Engineer: The target is a DUF2922 domain-containing protein from Bacillales: MAKTLELIFTTTAGKDVTLSVDEPRADVTDAELIAGMQAIITHNVFEVEGSPLGTVKGARVVERNIVEYQV

The starting minibinder has 76 residues: STYTVDEVFDIAIEQAEDEEIIADLEEIRKSENIAYAYDEDGNLIMIAGQTSDGKAYIIFVSGDGEIQVDELKISN

Modelled complex:
């Protein structure tokens, strides 16, 4: 099973940007994610297409399960 | 127990087995553009930064002091 943590921001230019972490720790808390995402914005550490990240839009874990069939 | 930012980088670099990750962490460490997050007790829990070629990294520090480095995928 492959899990991906998606951290979703909106840039100051109004574009949605997703930062993805593969195989996140199971014990990452909501409080840690909120603090981390806000610090990323406050310190202005990432630019995407020349625009810094401006707001937190959300966070989610996406899980993919693949069943292969012999054809 | 609380690690400083420099201590977290020291441990993260010592743990890394990939020369490219080591070089990227050293570049981020020297940059002035680093994000740090702390919990309510003042413990450092996260560091984030980006290399000049646009690779993004996040370093998590668990309550037990375990350090995990992940390269972030950026999509829009």
């Amino acid at each position: 099973m492959a899990k991906t943590l998606e951290l979703i921001f909106t840039t100051t230019a109004g574009k949605d940007v997703t930062l993805s972490v593969d195989e996140p720790r199971a014990d990452v808390t909501d409080a840690e994610l909120i603090a981390g995402m806000q610090a990323i914005i406050t310190h202005n550490v990432f630019e995407v297409e020349g625009s810094p990240l401006g707001t937190v839009k959300g966070a989610r874990v996406v899980e993919r399960n693949i069943v292969e069939y012999q054809v | 127990s609380t690690y400083t930012v420099d201590e977290v980088f020291d441990i993260a670099i010592e743990q890394a087995e990939d020369e490219e990750i080591i070089a990227d962490l050293e570049e981020i460490r020297k940059s002035e553009n680093i994000a740090y997050a702390y919990d309510e007790d003042g413990n450092l829990i996260m560091i984030a930064g980006q290399t000049s070629d646009g690779k993004a990294y996040i370093i998590f520090v668990s309550g037990d002091g375990e350090i995990q480095v992940d390269e972030l995928k950026i999509s829009n």

Where does it sit?

Analyst: Against the target's strand around T18 to D22, its helix from E32 to H43, and the following loop, which carries V45 and F46. Every structure and outcome here is a computed view of the interface, not a laboratory measurement.

Engineer: Binder S75 pairs backbone to backbone with target T18. What does S75T do to affinity?

Analyst: It raises predicted affinity and is carried forward. The same hydrogen bond remains, so the gain may reflect threonine's preference for strands.

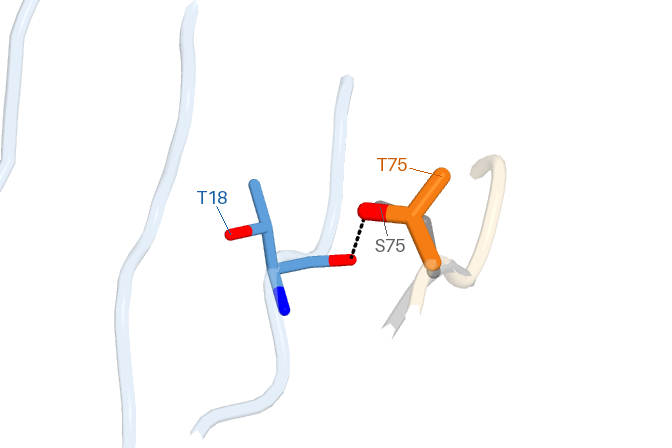
S75T beside target T18, with the old side chain gray, the new one orange and target residues blue. In every panel, a dashed line is a polar contact in that particular model; the text counts only contacts that most of the models share.

Engineer: Binder Y36 rests against target H43. Does Y36T enhance binding over the best design so far?

Analyst: No, predicted binding is about the same, so tyrosine stays. Threonine only grazes target A39 and H43, suggesting the ring contributes little.

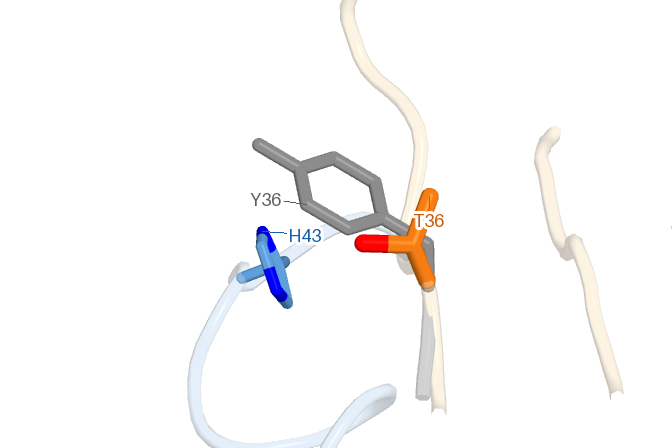
Y36T beside target H43.

Engineer: At that same contact, how does Y36F affect the favourability of binding?

Analyst: It is essentially unaffected in the prediction, and tyrosine stays again. Phenylalanine still meets target H43, so the hydroxyl seems dispensable.

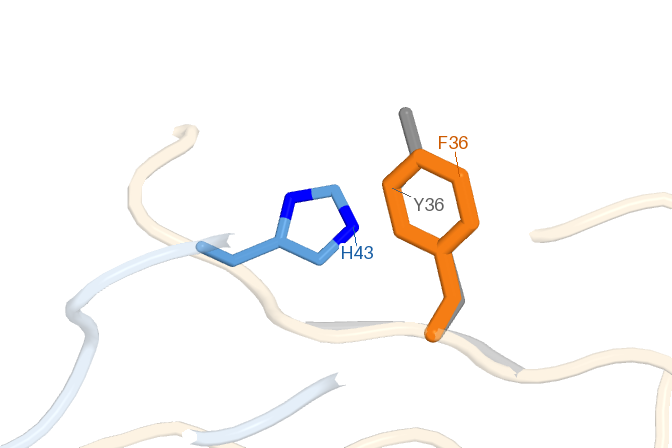
Y36F beside target H43.

Engineer: Binder Q50 lies against target F46 and hydrogen-bonds to the backbone of target E47. Is Q50Y an improvement?

Analyst: No, a predicted regression. Tyrosine contacts target V45 and F46 but loses the hydrogen bond. Its bulky ring may suit this loop less than a flexible amide.

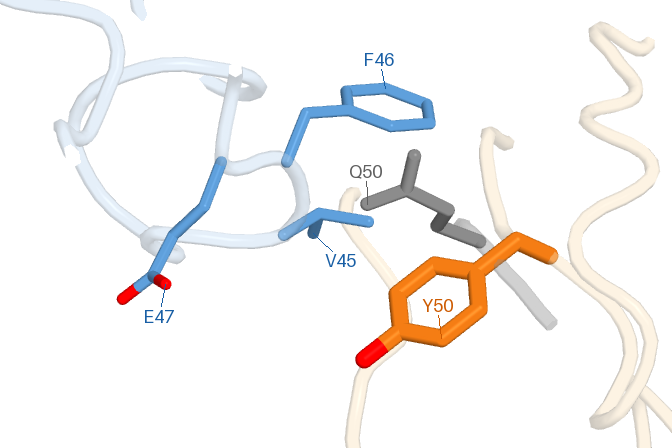
Q50Y with target V45, F46 and E47.

Engineer: Binder A37 contacts target A35, E71 skims target S20, and I74 rests on target L19 and V48. Is A37S+E71Y+I74S better, worse or a tie?

Analyst: Far worse, as modelled. All three new side chains make only glancing contact. Lost hydrophobic packing at 37 and 74 is a plausible cause, though their effects cannot be separated.

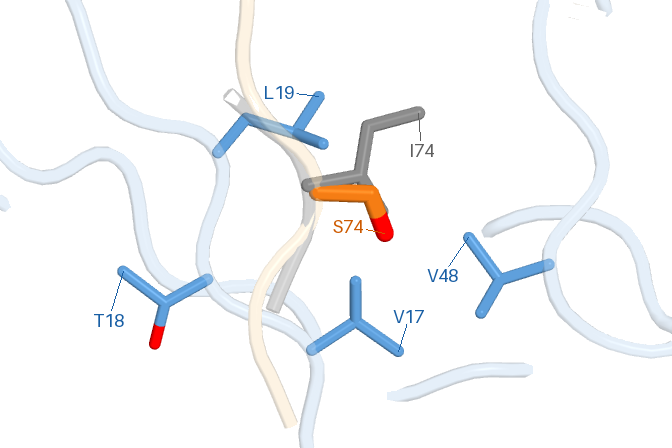
I74S with target V17, T18, L19 and V48.

Engineer: Binder I34 grazes target H43 and V45, A56 meets target F46, and N76 brushes target D16 and V17. What does I34T+A56W+N76H do to affinity?

Analyst: It sharply reduces predicted affinity. Tryptophan reaches target L19 and F46, histidine hydrogen-bonds to target E49, and threonine stays peripheral. However, binder residues 35 to 37 lose contacts with the target helix, perhaps because added bulk shifts the binder.

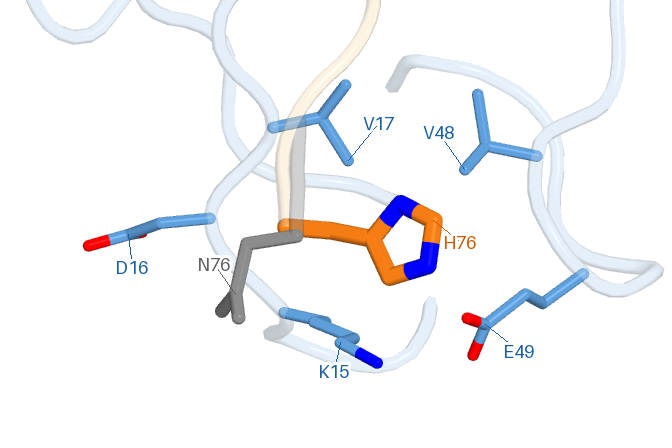
N76H with target K15, D16, V17, V48 and E49.

Engineer: Binder I34 and Y36 adjoin target H43, while V61 just reaches target R25. Does I34L+Y36R+V61T enhance binding?

Analyst: No, it reduces predicted binding. Binder T61 gains a backbone hydrogen bond to target R25, while leucine and arginine hardly engage. Removing the ring at 36 is tolerated on its own, so the contacts leave this unexplained.

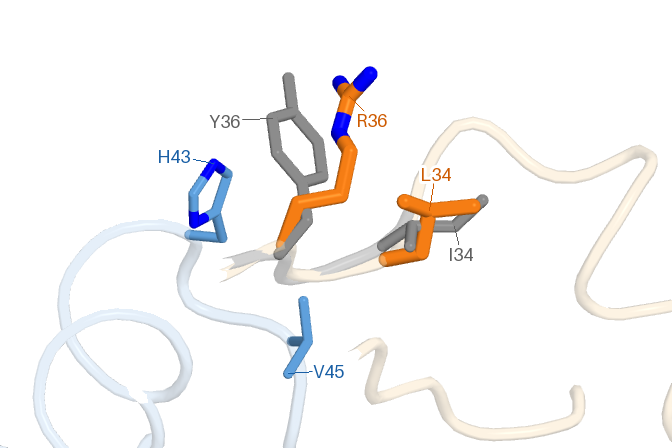
Y36R and I34L with target H43 and V45.

Engineer: Binder L72 contacts target L19, V21 and F46. Binder K73 pairs with the backbone of target S20 and forms a salt bridge with target D22. How does L72I+K73R affect the favourability of binding?

Analyst: It goes up greatly in the prediction, and both mutations are kept. Arginine preserves both interactions and also lies against target S20. Isoleucine contacts target L19, and binder I58 now meets target V21. A closer fit along the target strand may be responsible, but neither mutation can be credited alone.

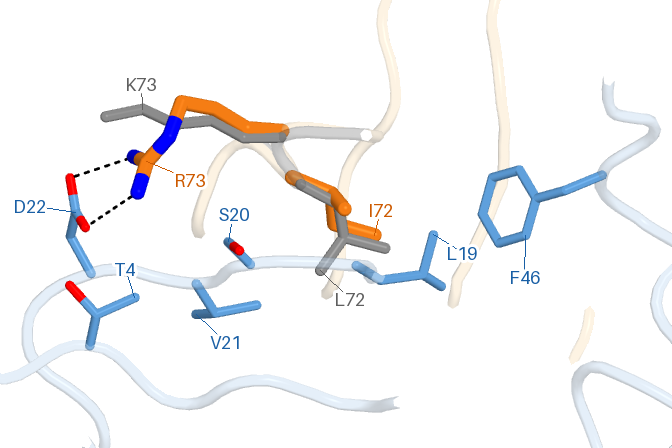
K73R and L72I with target L19, S20, V21, D22 and F46.

Engineer: Binder A56 touches target F46. Is A56P an improvement?

Analyst: No, predicted binding is neither better nor worse, so alanine stays. Proline keeps that contact and is probably compact enough to fit.

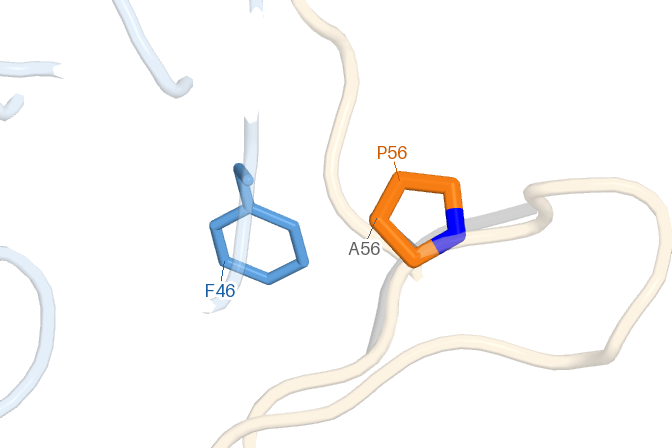
A56P beside target F46.

Engineer: Binder A35 nestles among target I40, H43 and V45, and binder I45 leans on target E32. How would you tag A35S+I45D?

Analyst: Far worse, by prediction. Serine adds hydrogen bonds to the target helix, but binder D45 and D39 both end up near the negative target E32. Charge repulsion, burial of a polar hydroxyl, or both could be responsible.

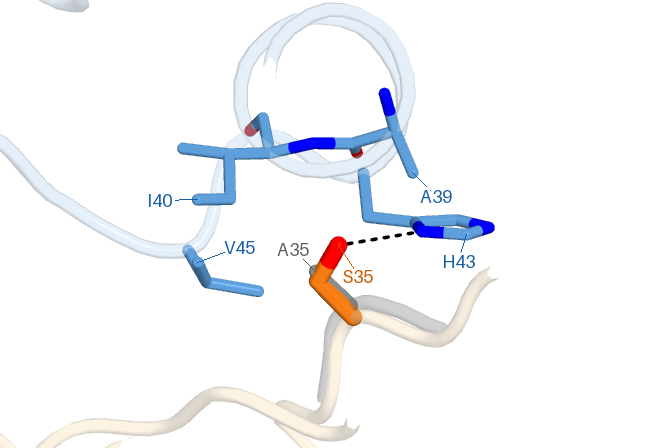
A35S with target A39, I40, H43 and V45.

Engineer: Binder A37 touches target A35, and binder I58 touches target V21. What does A37K+I58V do to affinity?

Analyst: Computed affinity falls steeply. Both contacts survive, but binder M46 and A48 lose target I40. The long lysine may push the sheet away from the helix, though it is not tested alone.

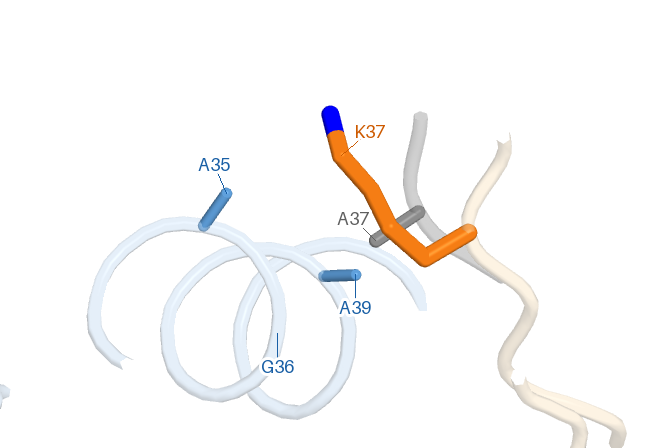
A37K with target A35, G36 and A39.

Engineer: Binder E71 only skims target S20 and V21. Does E71D enhance binding?

Analyst: No, modelled binding is about unchanged, and glutamate stays. Aspartate is equally peripheral and keeps the charge, which probably explains the tie.

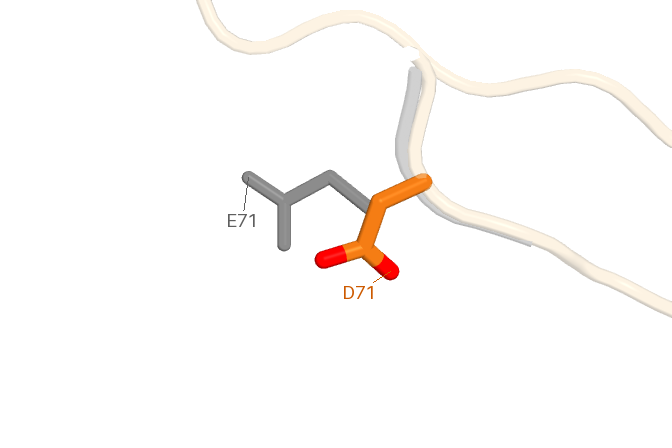
E71D, with no target residue close enough to be drawn.

Engineer: Binder Q50 and A56 both contact target F46. How does Q50K+A56Q affect the favourability of binding?

Analyst: It drops greatly in the prediction. Both still reach that ring, while binder I58 loses target V21. A new charge and a larger polar group may be poorly accommodated beside a hydrophobic residue.

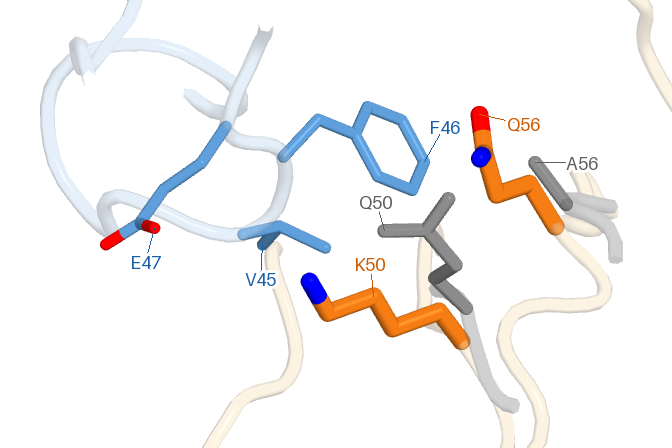
Q50K and A56Q with target V45, F46 and E47.

Engineer: Binder Y36 meets target H43, and D70 meets target V21. Binder N76 now contacts target K15, V17 and V48 and hydrogen-bonds to target E49. Is Y36F+D70N+N76Q an improvement?

Analyst: Yes, a predicted improvement, and all three are kept. Asparagine hydrogen-bonds to the backbone of target D22 and glutamine to that of target E49, while phenylalanine makes little contact. Since Y36F alone ties, the amides probably matter more. Removing a negative charge near target D22 may also help.

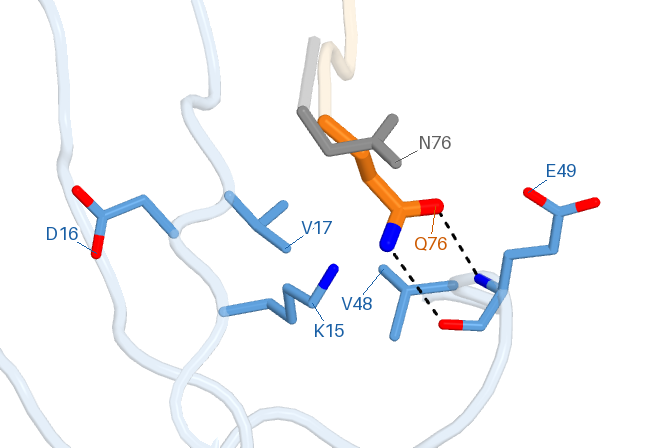
N76Q with target K15, D16, V17, V48 and E49.

Engineer: Binder N33 and Q50 hydrogen-bond to the target backbone at N44 and E47, and touch target V45 and F46. Is N33Q+Q50I better, worse or a tie?

Analyst: Worse, as computed. Isoleucine still contacts target F46, but both hydrogen bonds disappear. This loop seems to favor amides with a particular reach.

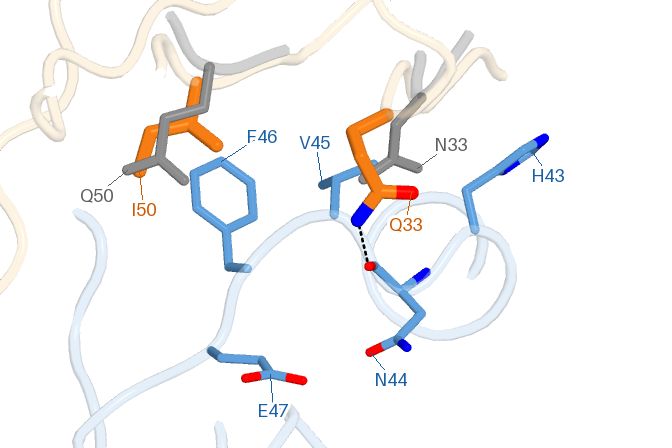
N33Q and Q50I with target H43 through E47.

Engineer: Binder A48 contacts target I40 and F46, F60 contacts target V21, and I74 contacts target L19 and F46. What does A48Q+F60M+I74Q do to affinity?

Analyst: It greatly reduces expected affinity. Binder Q48 gains a hydrogen bond to the backbone of target G36, but neither glutamine retains the packing against target F46, and methionine loses target V21. Polar groups probably suit this hydrophobic patch poorly.

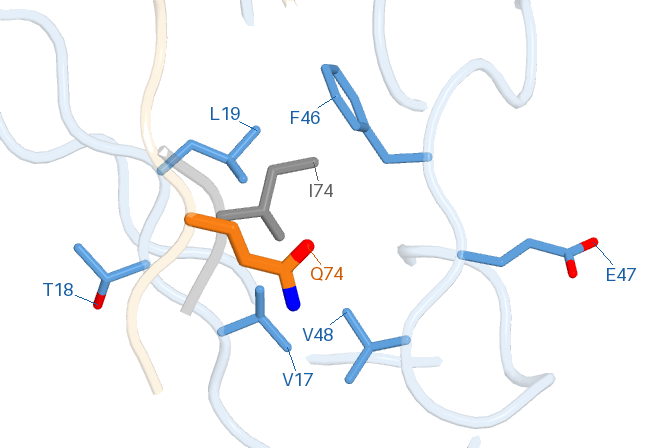
I74Q with target V17 through L19 and F46 through V48.

Engineer: Binder I58 now grazes target L7, V21, I40 and F46, V61 brushes target R25, and I72 contacts target L19 through V21 and F46. Does I58M+V61R+I72V enhance binding?

Analyst: No, it reduces predicted binding. Methionine settles against target L7 and I40, and binder R61 makes a backbone hydrogen bond to target R25, but valine retains only target L19. The lost packing may outweigh the gains.

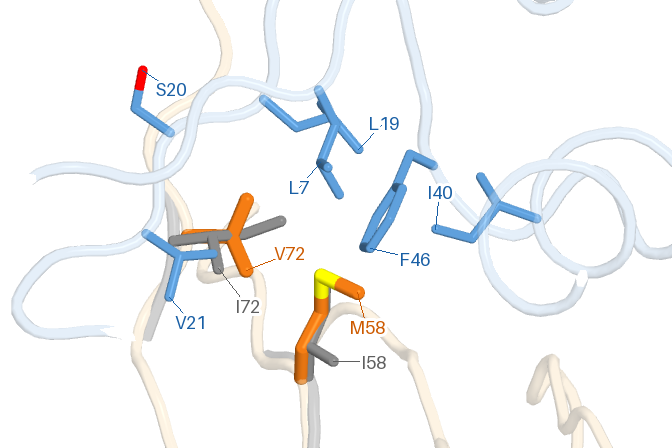
I72V and I58M with target L7, L19, S20, V21, I40 and F46.

Engineer: Which design is best overall?

Analyst: Y36F+D70N+L72I+K73R+S75T+N76Q, predicted to bind far better than the start: STYTVDEVFDIAIEQAEDEEIIADLEEIRKSENIAFAYDEDGNLIMIAGQTSDGKAYIIFVSGDGEIQVNEIRITQ

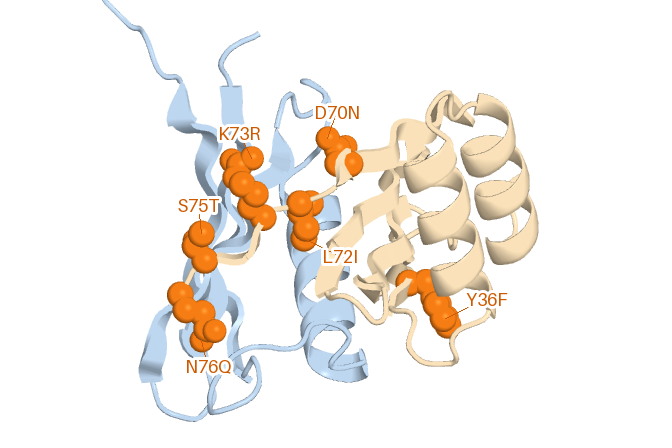
The final complex, with the target pale blue, the binder pale orange and side chains that differ from the start as orange spheres.

Engineer: What does this target want from a binder?

Analyst: The predictions favor backbone pairing with target T18 and S20, using threonine at binder position 75 and a positive residue at 73 facing target D22. Arginine there, together with I72, gives the largest gain.

They also favor hydrophobic cover for target L19, V21, I40 and F46, with binder F60, I72 and I74 supplying bulk while 35, 37, 48 and 56 stay compact. Around the edge, amides at binder 33, 50, 70 and 76 reach the target backbone. Positions 36 and 71 tolerate some change.

They disfavor negative charge near target E32, polar groups in the hydrophobic patch, large replacements for those alanines, and the substitutions tried at binder Q50. Most of these warnings come from combined mutations, so they are less certain for any single position.